The target is the phage gp6-like head-tail connector protein from Comamonas.

Target sequence: MIAQYLGDEPLTLAEVKLQCRVDGEEEDAYFEGVLIPAARALAEEVSGSAIRKGRYIEQASDAGHSVLACGGVIEVESVTVNGDAVPFVVAQSGRRTLVQASGFVGKAAQITYTAGIDITTHAGVRAWMLLVVAWLYANRELMGQREGAKAPPHISVALLSSINVQPGF

Starting minibinder sequence: MSKKEEALELLEEILEYFLENKDKGGEIEIDTVLVDGKRWNLILDFEKEKVFISRKDSSKIDEYDLEKLDNKEIMKLFRKLVKKNN

Folding the sequences together gives this model.
Amino acid sequence: MIAQYLGDEPLTLAEVKLQCRVDGEEEDAYFEGVLIPAARALAEEVSGSAIRKGRYIEQASDAGHSVLACGGVIEVESVTVNGDAVPFVVAQSGRRTLVQASGFVGKAAQITYTAGIDITTHAGVRAWMLLVVAWLYANRELMGQREGAKAPPHISVALLSSINVQPGF
Amino acid sequence: MSKKEEALELLEEILEYFLENKDKGGEIEIDTVLVDGKRWNLILDFEKEKVFISRKDSSKIDEYDLEKLDNKEIMKLFRKLVKKNN
């Protein structure tokens, strides 16, 4: 679970307004507060990777090791068992991160880590999110109605492939 | 048990886990926290059948044939490298 954002949204107000062909500032709060976060959160959900840099806290698995929920882990900052820091080892493959520490089983244990993929080298991800913002903006009147259950158009998830978390270790 | 020995046991356990599943292919990169005040990196490359061991603050990479080693033999090599660089 996200504990604290450490970086800005990956999309800027200027680029989303350009994408949507919007002039003026009347809808800036809507873009910044609703559409940009929604598109970024959806990209994170679909890919399984964190995009907006943040600090996450999650509970450890009872199996003696934990596969972290987010891809794009930058650093595991700590593992605590009953509030006390313990030694740990981190293994990574693809975009999956596994943490192993003593005393996970049957104990109150937390893993604190930072995550967030720098998408400057992932142009498809930026394009995908911009397309989502444009779709949401174009359909904003329908979202206030029950007919807003209409699925987003086929925006190719292949654009997210460079940050997708693969199944398994 | 010291924090050092606890970290070494964790490393041996995670090596055993991945070596038992080596048919899955790919590459596993393992980072230790601190062993004698230094961070270490191990890479298990199942395609090349190699294990690479390095200290994070060093450009030196020690390379070994993975197909001839189990987790205990890798740990023996690692402990020797840690002692040699201590």
């Amino acid at each position: 679970m996200i504990a604290q954002y450490l970086g800005d949204e990956p999309l800027t107000l200027a680029e989303v307004k350009l994408q949507c062909r919007v002039d003026g500032e009347e809808e800036d709060a809507y873009f910044e507060g609703v559409l940009i976060p929604a598109a970024r959160a959806l990209a994170e959900e679909v890919s399984g990777s964190a995009i907006r840099k943040g600090r996450y806290i999650e509970q450890a698995s009872d199996a003696g090791h934990s596969v972290l929920a987010c891809g794009g882990v930058i650093e595991v900052e700590s593992v605590t068992v009953n509030g006390d820091a313990v030694p740990f080892v981190v293994a990574q493959s693809g975009r999956r991160t596994l943490v192993q520490a003593s005393g996970f089983v049957g104990k109150a244990a937390q893993i604190t880590y930072t995550a967030g993929i720098d998408i400057t080298t992932h142009a498809g991800v930026r394009a995908w999110m911009l397309l989502v913002v444009a779709w949401l903006y174009a359909n904003r009147e329908l979202m206030g109605q029950r007919e807003g259950a209409k699925a987003p158009p086929h925006i190719s998830v292949a654009l997210l492939s460079s940050i997708n978390v693969q199944p398994g270790f | 048990m010291s924090k050092k020995e606890e970290a070494l046991e964790l490393l041996e356990e995670i090596l055993e886990y991945f070596l038992e599943n080596k048919d899955k292919g790919g590459e596993i990169e393992i980072d230790t926290v601190l062993v004698d005040g230094k961070r270490w990196n191990l890479i298990l490359d199942f395609e090349k059948e190699k294990v690479f061991i390095s200290r994070k603050d060093s450009s030196k990479i020690d390379e070994y044939d993975l197909e001839k080693l189990d987790n205990k033999e890798i740990m023996k090599l690692f402990r020797k490298l840690v002692k040699k660089n201590n």

All structures and binding outcomes here are computed predictions, not laboratory measurements.

## Round 1: I30K

The predicted effect of I30K, in the binder's first strand, is strongly detrimental to binding. In the starting design, I30 rests against the target's A91; with lysine, the binder cannot be placed confidently. A charged side chain probably suits this small nonpolar patch poorly. The start remains the running best.

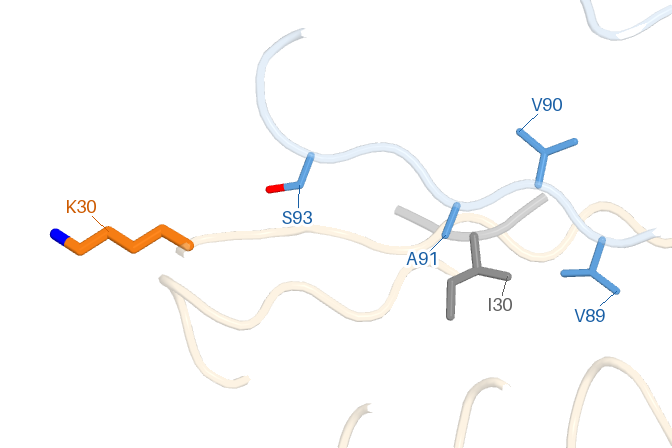
I30K laid onto the earlier pose, with the old side chain gray, the new one orange and target V89, V90, A91 and S93 blue. Only one of the repeated predictions is pictured each time, with dashes for its possible hydrogen bonds; the description keeps to bonds found in a majority of the models.

## Round 2: K3E, K24R and I30T

Taken together, K3E and K24R in the first helix and I30T in the first strand seem to hurt predicted binding. Beforehand, binder K3 lies against target P87 and I30 against target A91, while K24 has no stable partner. The variant gives no reliable pose, so the cost cannot be traced to one replacement. None is kept.

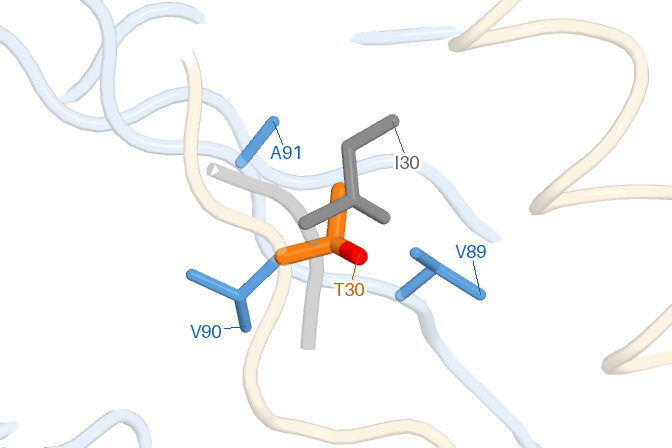
I30T with target V89, V90 and A91.

## Round 3: E29D, D31I and L34V

Between the running best and the first-strand variant carrying E29D, D31I and L34V, the better predicted binder is the variant. The backbone hydrogen bonds to target Q92 and V90 move from binder positions 29 and 31 to I30 and T32, shifting the strand pairing by one residue. I31 now covers target A91, D29 hydrogen-bonds to target S93, and V34 grazes target F88. Elsewhere, binder R39 gains contact with target E75, and binder L10 leaves target P87.

Neighboring side chains on a strand point to opposite faces, so the shift changes which ones face a given patch. The new arrangement plausibly fits better, though no single replacement can take the credit. All three carry forward.

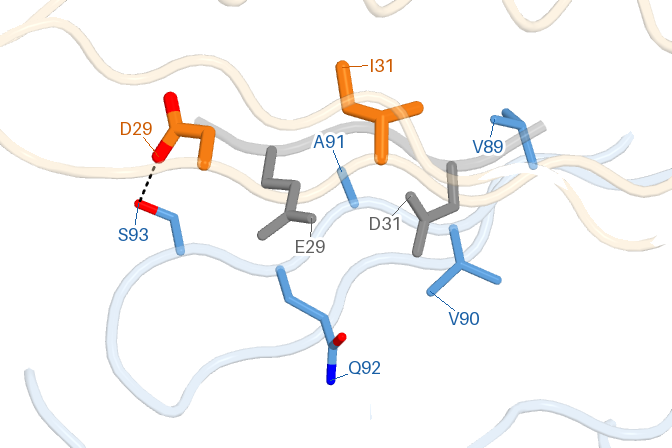
E29D and D31I with target V89, V90, A91, Q92 and S93.

## Round 4: L10I

L10I, in the first helix, neither helps nor hurts modelled binding. Isoleucine keeps leucine's contacts with target V89, Q100 and A101 but loses F88. Binder L11 gains target V89, I14 trades target A91 for Q100, and R39 loses its hydrogen bond to the target's V76 backbone. These changes may roughly cancel, and L10 stays.

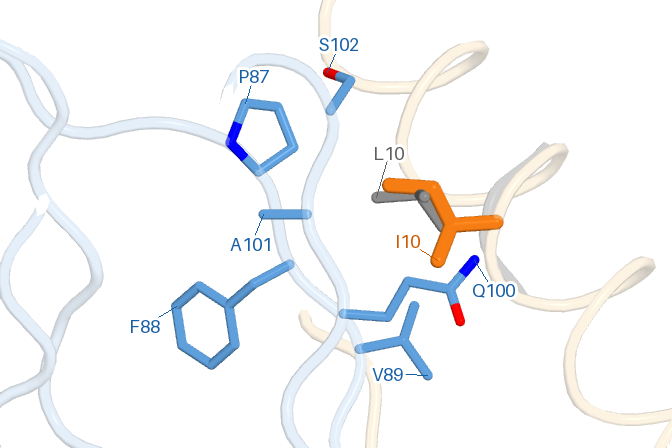
L10I with target P87, F88, V89, Q100, A101 and S102.

## Round 5: R39L

The computed effect of R39L, in the second strand, is detrimental to binding. Arginine lies against target E75, forms a salt bridge with it and hydrogen-bonds to the target's V76 backbone. Leucine, shorter and uncharged, holds no lasting contact. Losing these polar interactions is the likely cost, and R39 is retained.

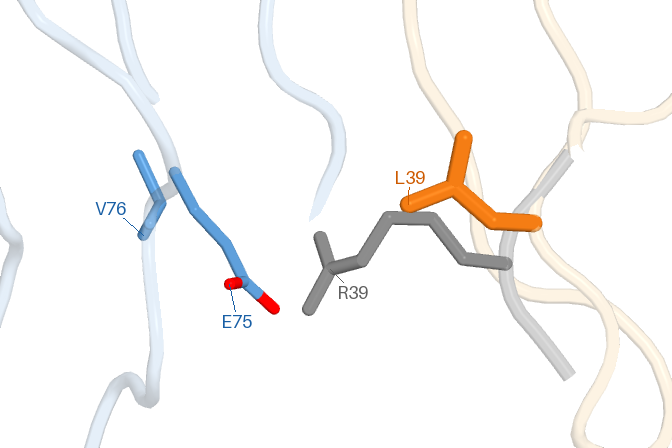
R39L with target E75 and V76.

## Round 6: E27F

At a glance, E27F, in the loop before the first strand, seems to hurt predicted binding. Glutamate hydrogen-bonds to target S93, whereas phenylalanine finds no stable partner. The lost bond need not be the cause, since a bulky aromatic ring may simply sit badly in this loop. The replacement is dropped.

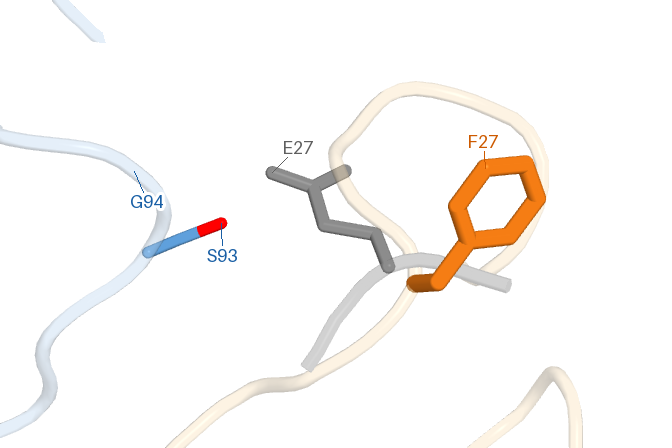
E27F with target S93 and G94.

## Round 7: E27Q

Of the running best and the E27Q variant, neither is predicted to be the better binder. Glutamine also gives up the hydrogen bond to target S93, so that bond appears dispensable. This suggests that phenylalanine's penalty comes from its own bulk or hydrophobicity. The running best is unchanged.

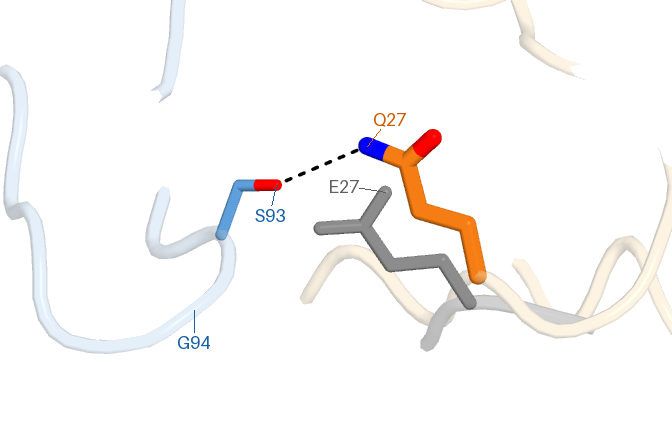
E27Q with target S93 and G94.

## Round 8: E6R

Binding is modelled for E6R, in the first helix, and comes out weaker. Like glutamate, arginine rests on target P87 and hydrogen-bonds to target S102, and it adds packing against S102. The contacts do not explain the decline. E6 stays.

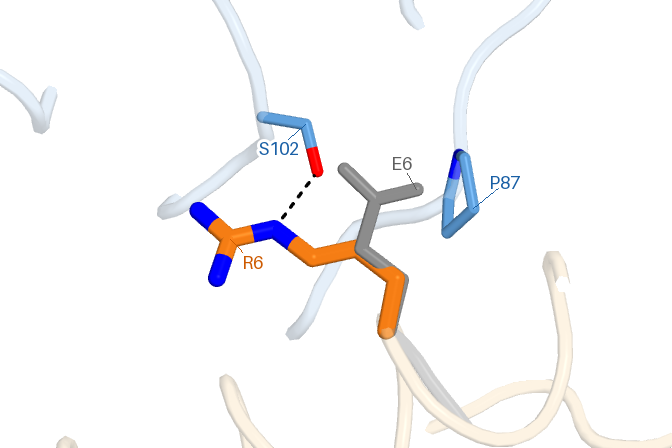
E6R with target P87 and S102.

## Round 9: E13Y, V33N and R39N

The combined effect of E13Y in the first helix, V33N in the first strand and R39N in the second is predicted to be strongly detrimental. In the running best, E13 only brushes target Q100, V33 sits against target V89, and R39 engages target E75 and V76. The variant has no dependable placement. Asparagine is a poor match for a nonpolar patch and cannot form a salt bridge, so either strand replacement could contribute, as could the tyrosine. All are discarded.

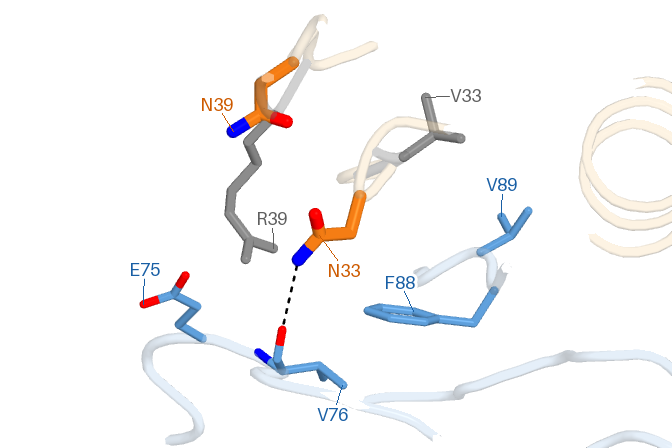
R39N and V33N with target E75, V76, F88 and V89.

## Round 10: E27P

The loop replacement E27P seems to help computed binding. Proline loses the hydrogen bond to target S93 and makes no lasting contact itself, but binder F18 gains target L98 and binder K24 gains target F169. Proline restricts the backbone, which may hold the loop in a shape that brings the end of the first helix against the target. E27P joins the running best.

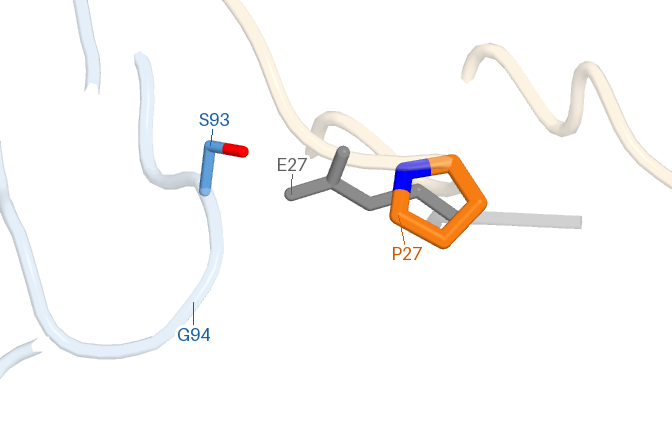
E27P with target S93 and G94.

## Round 11: L11A

Between the running best and the first-helix variant L11A, the better predicted binder is the variant, by a wide margin. Leucine and alanine both only skim target V89, so the benefit looks indirect. Binder V34 now packs against target F88 and forms a backbone hydrogen bond with it, extending the strand pairing, and binder F18 reaches target S93. In exchange, binder E6 loses target P87, and L10 loses target F88 and A101.

The smaller side chain may give the helix and strand room to settle against the target. L11A carries forward.

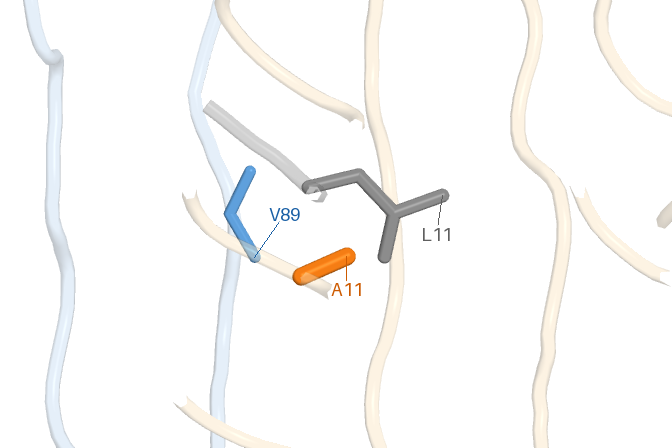
L11A with target V89.

## Round 12: E6I, F18P and G25Y

Binding is modelled for E6I and F18P in the first helix with G25Y in the following loop, and it falls sharply. I6 trades the hydrogen bond to target S102 for contact with P87. P18 loses phenylalanine's hold on target A91, S93 and F169. Y25 leans on target F169, where glycine only grazes target S93, G94 and Q166.

The pose shifts, and although binder L10 and E13 gain contacts, the hydrogen bonds from binder V34 to target F88 and from binder R39 to target E77 disappear. A helix-disrupting proline in place of an aromatic ring is a plausible cause, but it is not tested alone. None is kept.

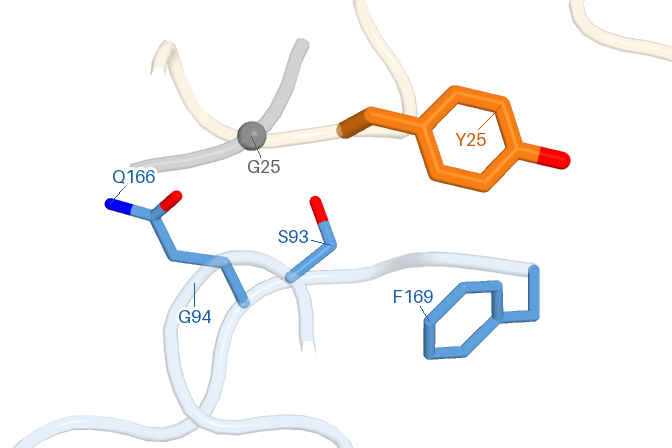
G25Y with target S93, G94, Q166 and F169.

## Round 13: G26S, T32I and R39K

The predicted effect of G26S in the loop, T32I in the first strand and R39K in the second is strongly detrimental. S26 turns glycine's glancing contacts into packing on target S93 and a hydrogen bond to the target's G94 backbone. I32 keeps the backbone bond to target V90 and also rests against it. K39, however, loses arginine's interactions with target E75, V76 and E77. That loss may outweigh the gains, though the other replacements could carry costs too. The running best stands.

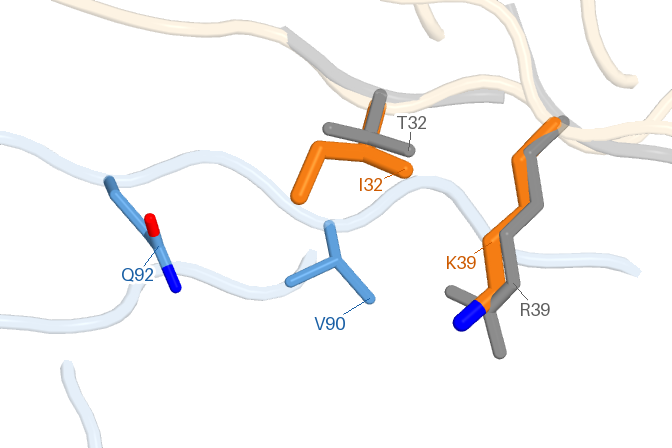
R39K and T32I with target V90 and Q92, the old binder laid onto the new pose.

## Round 14: I30T

On its own, I30T in the first strand seems neutral for predicted binding. Both residues form the backbone hydrogen bond with target Q92. Since the pairing shifted in round 3, position 30 appears to work mainly through its backbone, which threonine, also β-branched, can support. This does not show that I30T is harmless in round 2, where I30 starts against target A91. I30 stays.

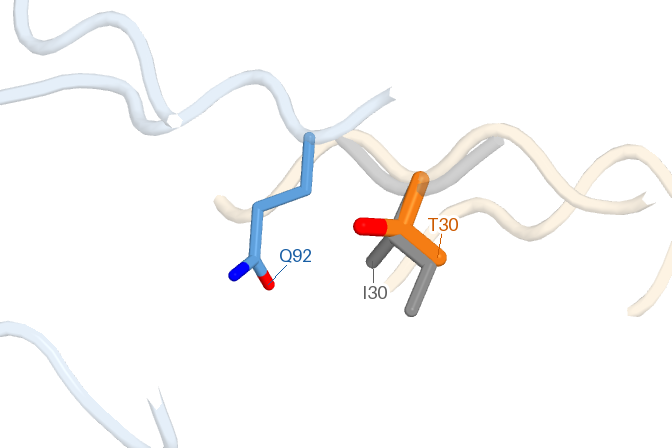
I30T with target Q92.

## Round 15: R39D

Of the running best and the second-strand variant R39D, the running best is by far the better predicted binder. Aspartate loses the contacts with target E75, V76 and E77, and its negative charge is probably repelled by E75. The disturbance spreads: binder V34 lets go of target F88 and K3 of target P87, although binder E6 and L10 regain their earlier packing. R39 is retained.

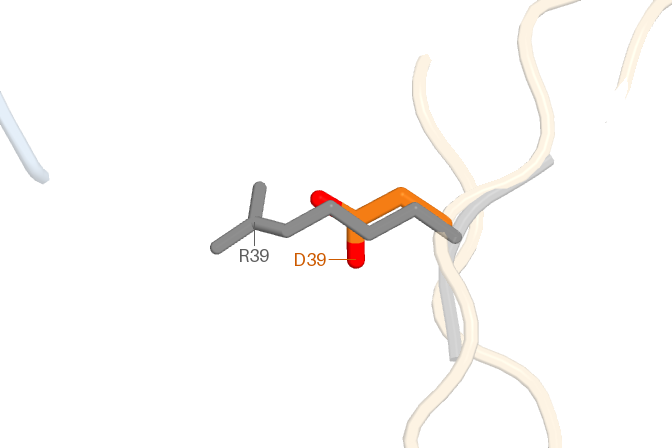
R39D with the old binder laid onto the new pose and no target residue near enough to draw.

## Round 16: I28R, I31M and V33I

Binding is computed for I28R, I31M and V33I, all in the first strand, which together hurt it badly. The original residues touch the target only lightly: I28 at target Q92 and S93, I31 at V89 and V90, and V33 at F88 and V89. Even so, the variant cannot be placed with confidence. These side chains may help position the pairing strand, but their individual roles are unresolved. All three replacements are dropped.

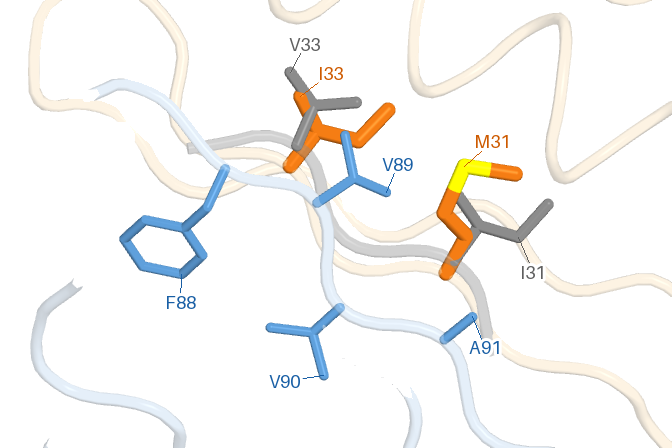
I31M and V33I with target F88, V89, V90 and A91.

## Round 17: E6K, D29S and R39K

The modelled effect of E6K in the first helix, D29S in the first strand and R39K in the second is detrimental. K6 loses the hydrogen bond to target S102, while S29 keeps the one to target S93. K39 here retains the salt bridge with target E75 and the bond to the V76 backbone, but not the bond to E77. Lysine's single amino group seems an incomplete substitute for arginine's broader guanidinium, though the cost cannot be assigned to one position. None is kept.

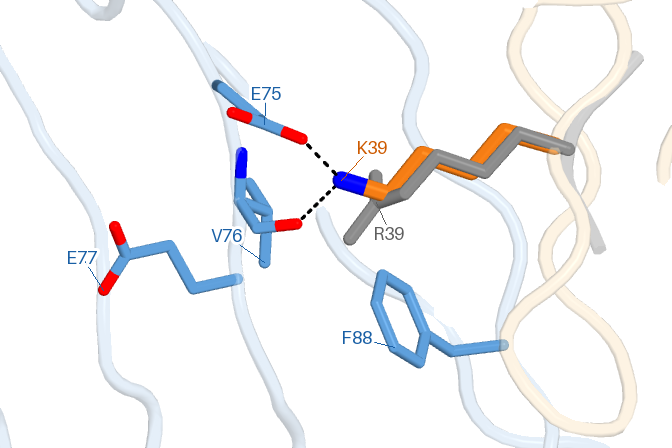
R39K with target E75, V76, E77 and F88.

## The final design

The best design of the series carries L11A, E27P, E29D, D31I and L34V. It is predicted to bind far better than the start, with a confidently modelled interface.

Final sequence: MSKKEEALELAEEILEYFLENKDKGGPIDIITVVVDGKRWNLILDFEKEKVFISRKDSSKIDEYDLEKLDNKEIMKLFRKLVKKNN

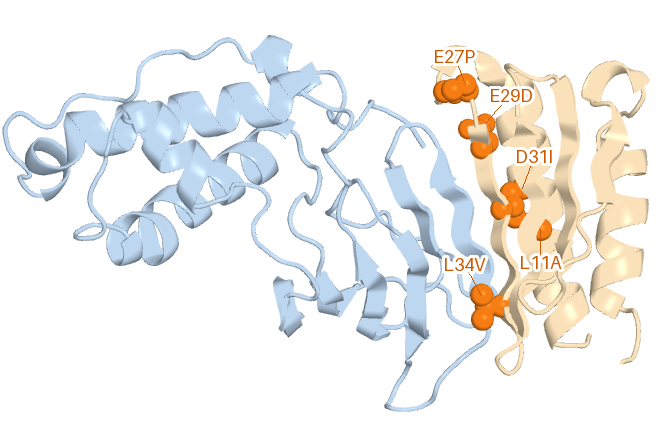
The whole final complex, with the target pale blue, the binder pale orange and the side chains that differ from the start as orange spheres.

## What this target wants

The predictions favor a binder strand that pairs with the target's, through backbone hydrogen bonds from binder I30, T32 and V34 to target Q92, V90 and F88, respectively. In this alignment, position 30 accepts isoleucine or threonine, and a small polar side chain at 29 reaches target S93. They also favor arginine at binder position 39, which forms a salt bridge with target E75 and bonds to the backbone of target V76 and E77. Every variant that replaces it ranks lower.

Along the binder's first helix, the favored surface is largely hydrophobic and aromatic: L10 meets target V89, Q100 and S102, I14 meets A91, Y17 meets F169, and F18 spans A91, S93 and F169. Charged residues complete the interface, with binder K3 against target P87, E6 bonded to target S102, and K56 forming a salt bridge with target E75. Alanine at binder position 11 and proline at 27 are favored despite making little or no contact, probably because they help their neighbors fit.

On the binder, the predictions argue against leucine or aspartate at 39, arginine at 6, phenylalanine at 27 and, in the starting alignment, lysine at 30 beside target A91. Proline at 18, lysine at 39 and the replacements tried at 28 and 33, along with methionine at 31, also warrant caution, though they appear only in combinations.